Editing a nanobody against the XerD core-binding domain

The target was the core-binding domain of the tyrosine recombinase XerD from Leptospira interrogans serogroup Icterohaemorrhagiae serovar Lai.

Target sequence: SSHNNLLQNFQEYLSVEKGLSDNSIYSYGYDLNKFKNFLEKEHIDFLKVQADDIMRFLNEEKDRKISSKTIAREVVAIRQFYKFLK

Starting nanobody, numbered sequentially rather than by an antibody scheme: EVQLVESGGRLVRTGGSLRLSCAASGSISGVFLMGWFRQAPGKEREVVALIQSSGGRTWHADFVKGRFTISRDNAKNTVYLQMNSLKPEDTAVYYCAAFSFSSDYDYWGQGTQVTVSS

Predicted structure:
């Protein structure tokens, strides 16, 4: 899908332009894939995401007992991804 | 572009209370989320609480639920963390952060030390 293509492009950007390690790129991809799945479930366009959508995702992560350290990483990953899209 | 200035960290006794403040200035219109993070020595940084810039919706980590409350004063562009029932494990450097869709950077303050003695 178009969402999968955008995530692949971002991961290539992290590798080529930013020179990030394979582990870092994997972690960003894993975090963003979870966010992508949430958006698809909620029928939200990747390009029309709003702050409230992000907060709802993070609350679902908390309800699933995802650690506060992982949630901190997820916030950063989402923000970096939307910077890349601009 | 966005400047964050934290204040309020100090030494307090177990069971005590403390309020942290984070004053935001600059080009804040693009900021969608602000919050408090903390990092103890030798540990990974973790999110404590988050607040929407425009909507008032909040998020609190399970480890601080019921004890810490994030809030904001829109007129002052200031985010607060009210910390009650403090425990020694709350000892850490607390960082204010702001996240913008339009910036090259995540914005972080310099951090404020909170030390909780037994």
């Amino acid at each position: 899908s178009s969402h999968n293509n955008l995530l692949q492009n971002f991961q290539e950007y992290l590798s080529v332009e930013k020179g990030l390690s394979d582990n870092s790129i994997y972690s960003y991809g894993y975090d963003l894939n979870k966010f992508k799945n949430f958006l698809e479930k909620e029928h939200i366009d990747f390009l029309k995401v709003q702050a409230d959508d992000i907060m709802r995702f993070l609350n679902e992560e908390k309800d699933r007992k995802i650690s506060s350290k992982t949630i901190a990483r997820e916030v950063v990953a989402i923000r970096q991804f939307y910077k890349f899209l601009k | 572009e966005v400047q964050l200035v934290e204040s309020g960290g100090r030494l307090v006794r177990t069971g005590g209370s403390l309020r942290l403040s984070c004053a935001a200035s600059g080009s804040i219109s693009g900021v969608f989320l602000m919050g408090w993070f903390r990092q103890a020595p030798g540990k990974e940084r973790e999110v404590v609480a988050l607040i929407q810039s425009s909507g008032g919706r909040t998020w609190h980590a399970d480890f601080v639920k019921g004890r810490f409350t994030i809030s904001r004063d829109n007129a002052k562009n200031t985010v607060y963390l009210q910390m009650n029932s403090l425990k020694p494990e709350d000892t850490a450097v607390y960082y204010c952060a702001a996240f913008s869709f339009s910036s090259d950077y995540d914005y972080w303050g310099q951090g404020t030390q909170v030390t909780v003695s037994s």

All structures and changes in binding described here were predicted by computation, and none was measured.

1. Let's talk about F32M/Q52Y. In the starting binder, the first incumbent, F32 of CDR1 lay against target A51 and I54, and Q52 of CDR2 against target M55. The pair was predicted to hurt binding. M32 touched target Q50 and A51 but not I54, Y52 met A51 instead of M55, and binder R57 also left M55. Poorer coverage of these hydrophobic residues was a likely cause.

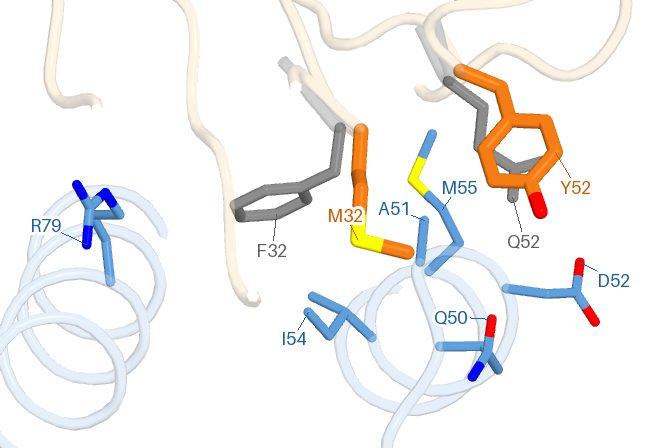
Q52Y and F32M near target A51, I54 and M55, with old side chains in gray, new ones in orange and target residues in blue. Dashes in these pictures mark polar contacts in a single prediction; only those that persist from model to model count as bonds in the text.

2. F101L/Y105D changed CDR3, where F101 rested on target I54 and Y82 and the backbone of Y105 hydrogen-bonded to target R79. The mutant was about neutral for predicted binding and was not kept. L101 held Y82 but lost I54, apparently a tolerable loss in this pairing. D105 retained the hydrogen bond, as one might expect of a main-chain contact.

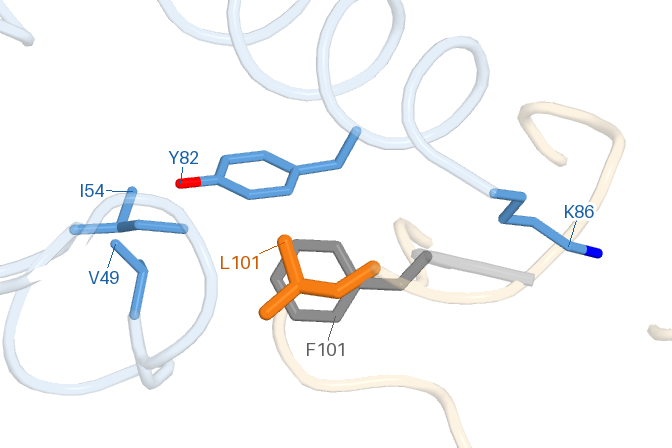
F101L with target V49, I54, Y82 and K86.

3. L50G/S100V altered a CDR2 leucine touching target M55 and a CDR3 serine whose backbone bonded to target R79. The modelled complex was likely far looser than the incumbent's. The binder could not be placed reliably, so there were no new contacts to read. Glycine may have left a cavity, or the branched valine may have distorted the loop.

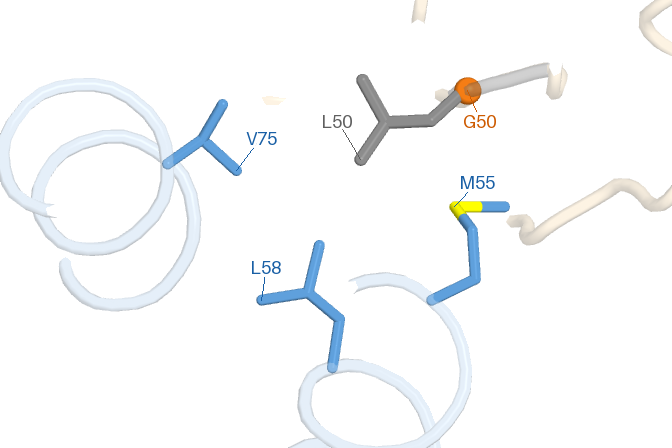
L50G, with the mutant laid onto the earlier design's pose, beside target M55, L58 and V75.

4. Q52E/R57F replaced two CDR2 residues that leaned on target M55, with R57 also forming a salt bridge to target D52. Compared with the incumbent, it was predicted to reduce affinity. F57 lay against D52 and M55, while binder E52 hydrogen-bonded to the backbone of target D52, bringing their carboxylates close. Trading an attractive charge pair for a repulsive one probably outweighed the new bond.

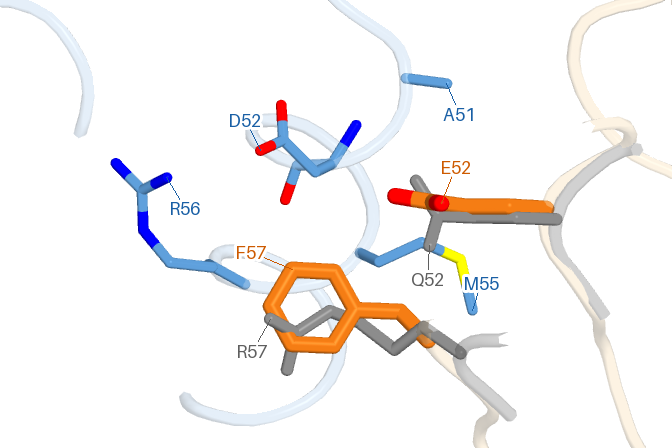
Q52E and R57F with target A51, D52, M55 and R56.

5. F32W/D106V changed the ring over target A51 and I54, along with the CDR3 aspartate that lay against target R79 and paired with its charge. The prediction suggested a far less potent binder, and it yielded no trustworthy pose. The indole may have been too bulky, or the salt bridge may have been important; this mutant could not separate the two.

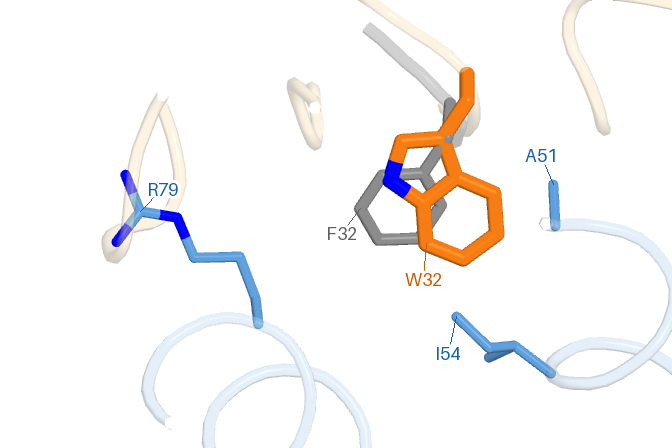
F32W, with the mutant superposed on the earlier design's pose, beside target A51, I54 and R79.

6. Consider L50V/R57I. Both original residues touched target M55, and R57 made the salt bridge to target D52. Predicted binding hardly changed, and the incumbent stayed. V50 still reached M55, but I57 only grazed D52 and M55, and binder Q52 came off M55. A new salt bridge from binder D104 to target K86 may have offset these losses.

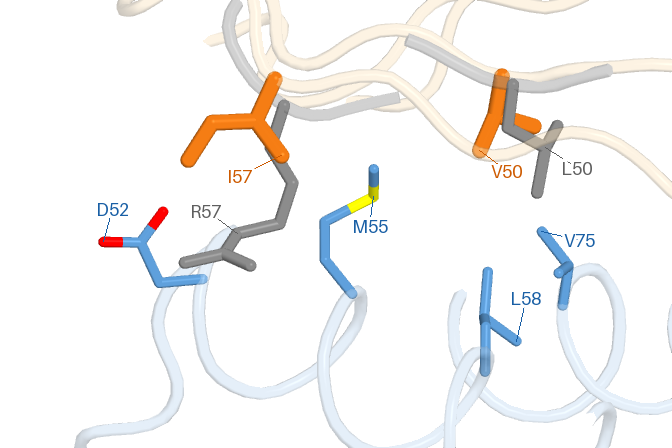
L50V and R57I with target D52, M55, L58 and V75.

7. L33N put an amide in place of the CDR1 leucine that sat against target M55. It was strongly unfavorable for predicted binding, and no dependable arrangement of the complex emerged. As a lone edit, it implicated this position directly. Asparagine is close to leucine in size but costly to bury, so the methionine contact or the loop's own packing probably needed a nonpolar side chain.

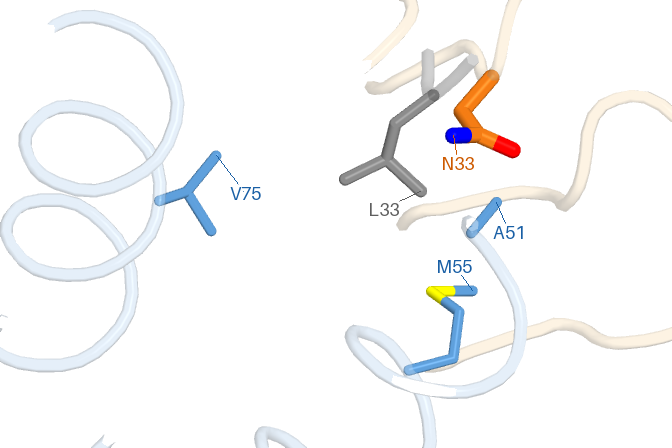
L33N with target A51, M55 and V75.

8. R57K/Y105D changed the arginine contacting target D52 and M55, and the tyrosine whose backbone bonded to target R79. The computed complex was likely far tighter, and this mutant became the incumbent. K57 kept the D52 salt bridge, although it and binder L50 lost touch with M55. D105 kept the backbone bond and added a salt bridge to target K83, while binder D106 gained a hydrogen bond to target Q80. Better polar pairing along that helix was a plausible reason, but neither edit was tested alone, and Y105D had brought no gain alongside F101L.

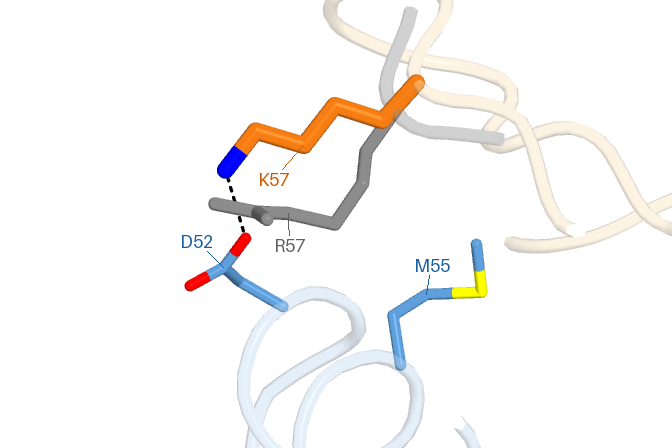
R57K with target D52 and M55.

9. F101W/S102T edited the ring lying on target I54 and Y82 and its neighbor, which had no lasting target contact. The mutant was predicted to enhance affinity over the incumbent, and both edits were carried forward. W101 retained I54 and Y82 and extended to target Q50, whereas T102 still had no steady partner. The broader indole probably covered this surface more fully.

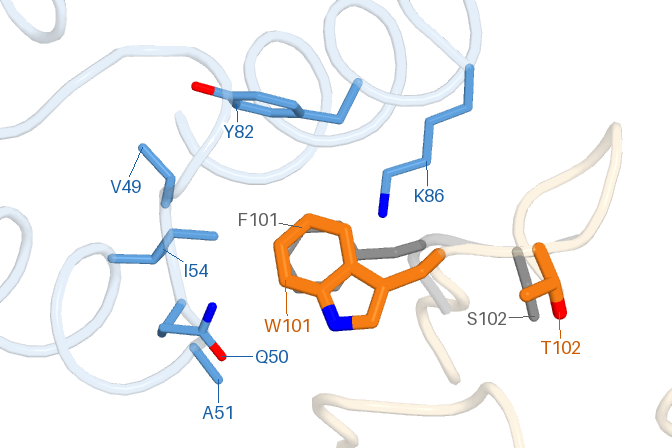
F101W and S102T near target Q50, I54 and Y82.

10. W59L replaced a CDR2 tryptophan that spread across target M55, L58, N59, K62 and I71, hydrogen-bonding to N59 and the L58 backbone. The model suggested a more potent binder, which became the incumbent. L59 kept only the nonpolar contacts with target L58, N59 and K62, and binder H60 and D62 lost a hydrogen bond and a packing contact, respectively, with K62. However, binder L33 and L50 now met target M55, and framework F37 met target V75. The smaller side chain may have let the surrounding hydrophobic surfaces close up.

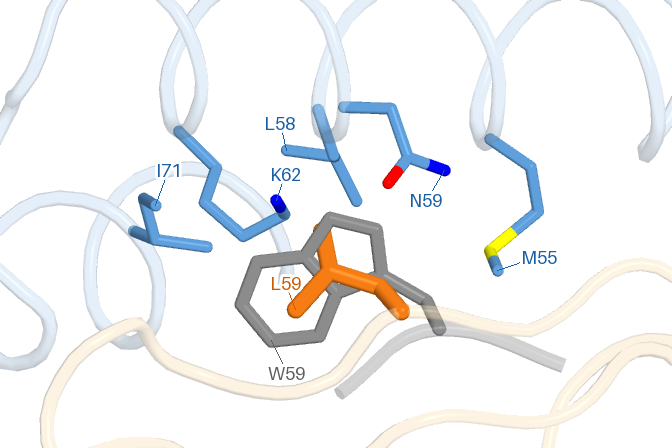
W59L with target M55, L58, N59, K62 and I71.

11. Let's turn to K57F/T58A. Binder K57 lay along target D52 and M55 and made a salt bridge to D52, while the T58 backbone bonded to target N59. The edits hurt predicted binding badly. F57 kept only M55, and A58 merely brushed M55 and N59, although binder Q52 gained a hydrogen bond to target D52. Losing the bridge and the backbone bond together may have been the problem, since L50V/R57I had given up the bridge at no net cost.

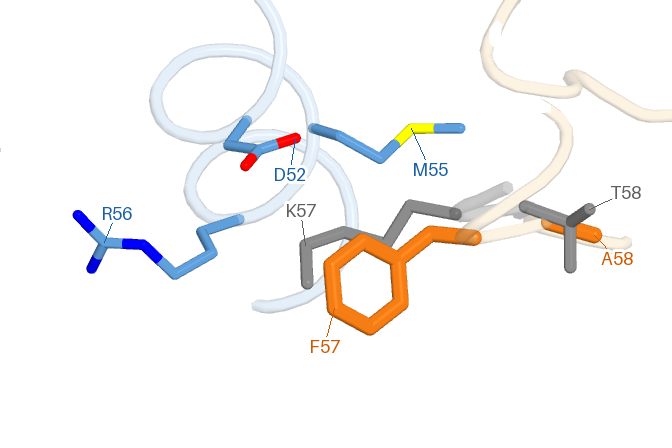
K57F and T58A with target D52, M55 and R56.

12. L59S replaced the binder leucine resting on target L58, N59 and K62. It was very unfavorable for computed binding. S59 hydrogen-bonded to target N59, but the leucine's packing vanished. Elsewhere, binder F37 left target V75, K57 fitted less closely against target D52, and D105 lost its bridge to target K83. With leucine ahead of both tryptophan and serine, this site seemed to prefer a medium-sized hydrophobe.

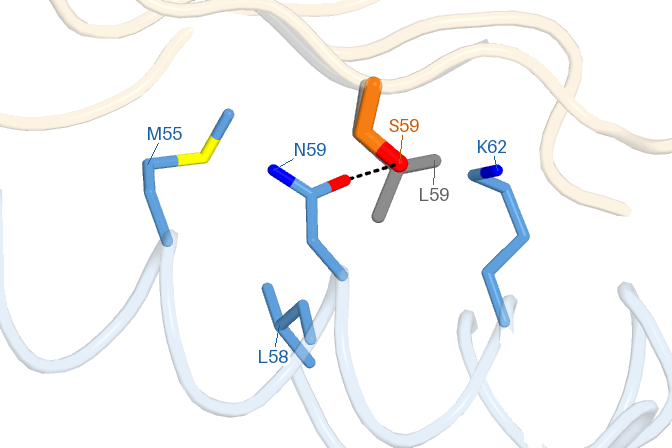
L59S with target M55, L58, N59 and K62.

13. F99Y added a hydroxyl to the CDR3 ring seated against target V75 and R79. The predicted complex was likely looser than the incumbent's. Y99 kept both partners, but binder F37 lost V75 and D106 lost its hydrogen bond to target Q80. Making room for the hydroxyl may have nudged these neighbors out of position.

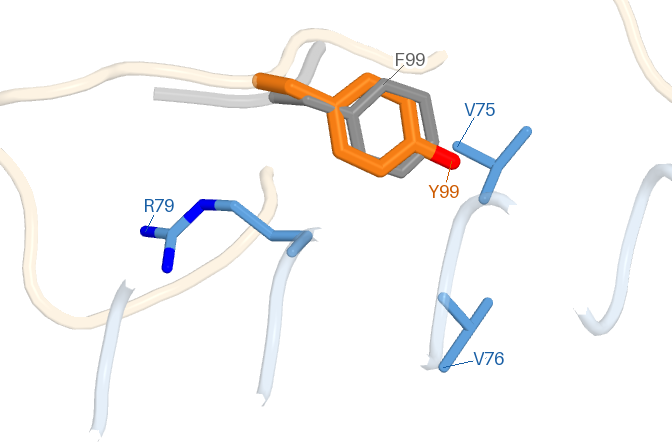
F99Y with target V75, V76 and R79.

14. W101Q/S103M changed the indole covering target Q50, I54 and Y82, and a serine whose backbone bonded to target R79. Affinity was predicted to fall below the incumbent's. Q101 only skimmed target A51, while M103 settled among target I54, I78, R79 and Y82, and binder D104 leaned on target Y82 and K86. Binder F32 lost I54, F37 lost target V75, and S100 lost its backbone bond to R79. The methionine seemed to fill part of the vacated space at the price of a rearranged loop.

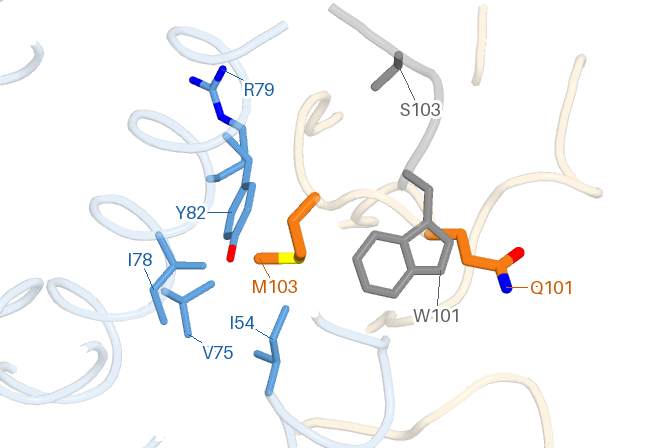
W101Q and S103M, with the old binder laid onto the new pose, near target I54, I78, R79 and Y82.

15. Q52L replaced the binder glutamine that by then touched target A51 and M55. The model suggested an about equally potent binder, so the incumbent stayed. L52 made the same contacts, while binder L33 slipped off M55. The amide was apparently dispensable, with a neutral side chain of similar size serving as well.

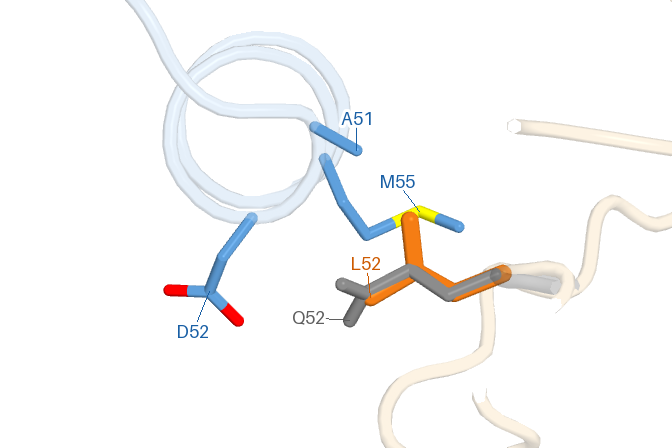
Q52L with target A51, D52 and M55.

16. Take S103A, at the CDR3 serine bonded through its backbone to target R79. It left predicted binding essentially unchanged and was not adopted. A103 made the same bond, suggesting that the hydroxyl mattered little. Binder D105 lost its salt bridge to target K83 without evident cost, a reason not to lean too heavily on that bridge to explain mutant 8.

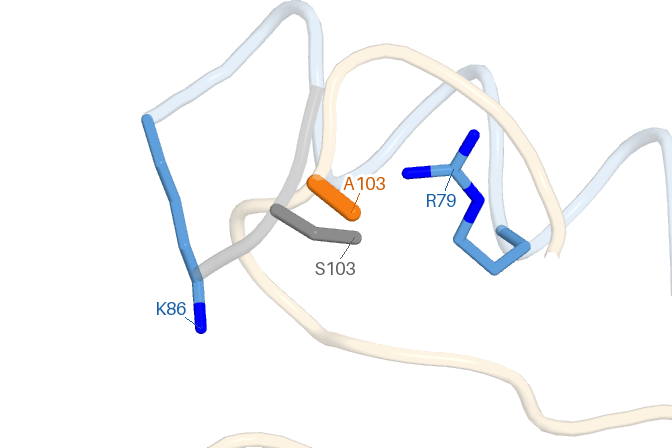
S103A with target R79 and K86.

17. T102S restored the original serine at a binder position without a persistent target contact. It was neutral for predicted binding, and threonine stayed. S102 likewise found no steady partner, which suggested that the tryptophan had supplied the gain in mutant 9.

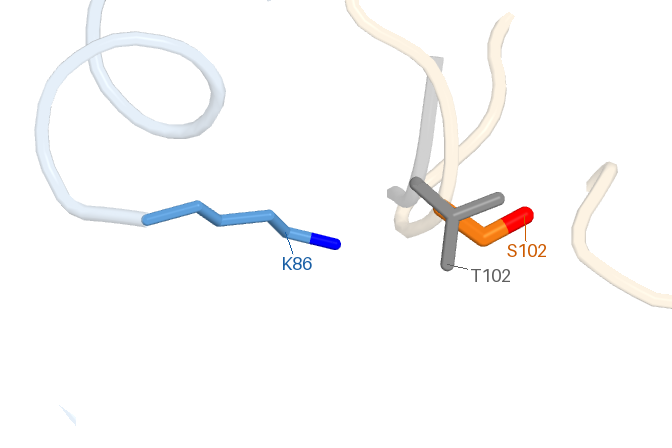
T102S with target K86.

The best design overall was mutant 10, carrying R57K/W59L/F101W/S102T/Y105D. It was predicted to bind far better than the starting nanobody, with a confidently modelled interface.

Final sequence: EVQLVESGGRLVRTGGSLRLSCAASGSISGVFLMGWFRQAPGKEREVVALIQSSGGKTLHADFVKGRFTISRDNAKNTVYLQMNSLKPEDTAVYYCAAFSWTSDDDYWGQGTQVTVSS

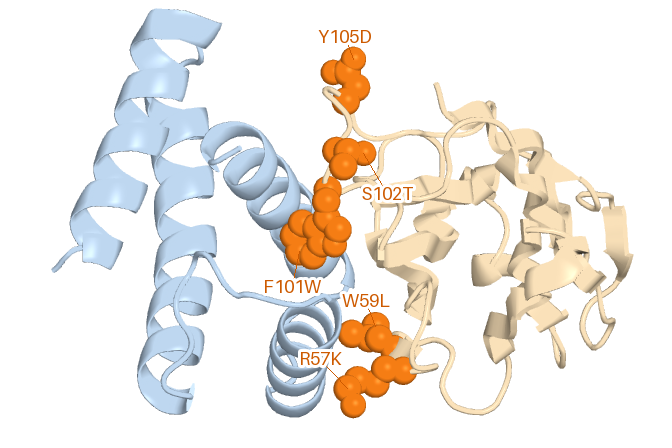
The whole final complex, with the target in pale blue, the binder in pale orange and side chains that differ from the start as orange spheres.

The predictions favored a binder that covered the target's exposed hydrophobic residues with side chains of fitting size. Binder L33 and L50 met target M55, F32 and a large aromatic at 101 covered target I54, and W101 also reached target Y82. Phenylalanine beat tyrosine at binder 99, against target V75 and R79, and leucine was the best residue tried at binder 59. Framework F37, E44, E46, V47 and F63 lay along target S68 to V75, but were never edited.

Around that core, the favored design matched charges: binder K57 with target D52, and the acidic D104, D105 and D106 with target K86, K83 and R79, respectively. The CDR3 backbone also held R79, while binder 102 and 103 tolerated swaps between small side chains. The predictions argued against small polar residues at binder 33 or 59. Less certainly, because they came in pairs, they also argued against glycine at binder 50, an acid at 52, phenylalanine at 57, and replacing F32 or D106 or putting a polar side chain in place of W101.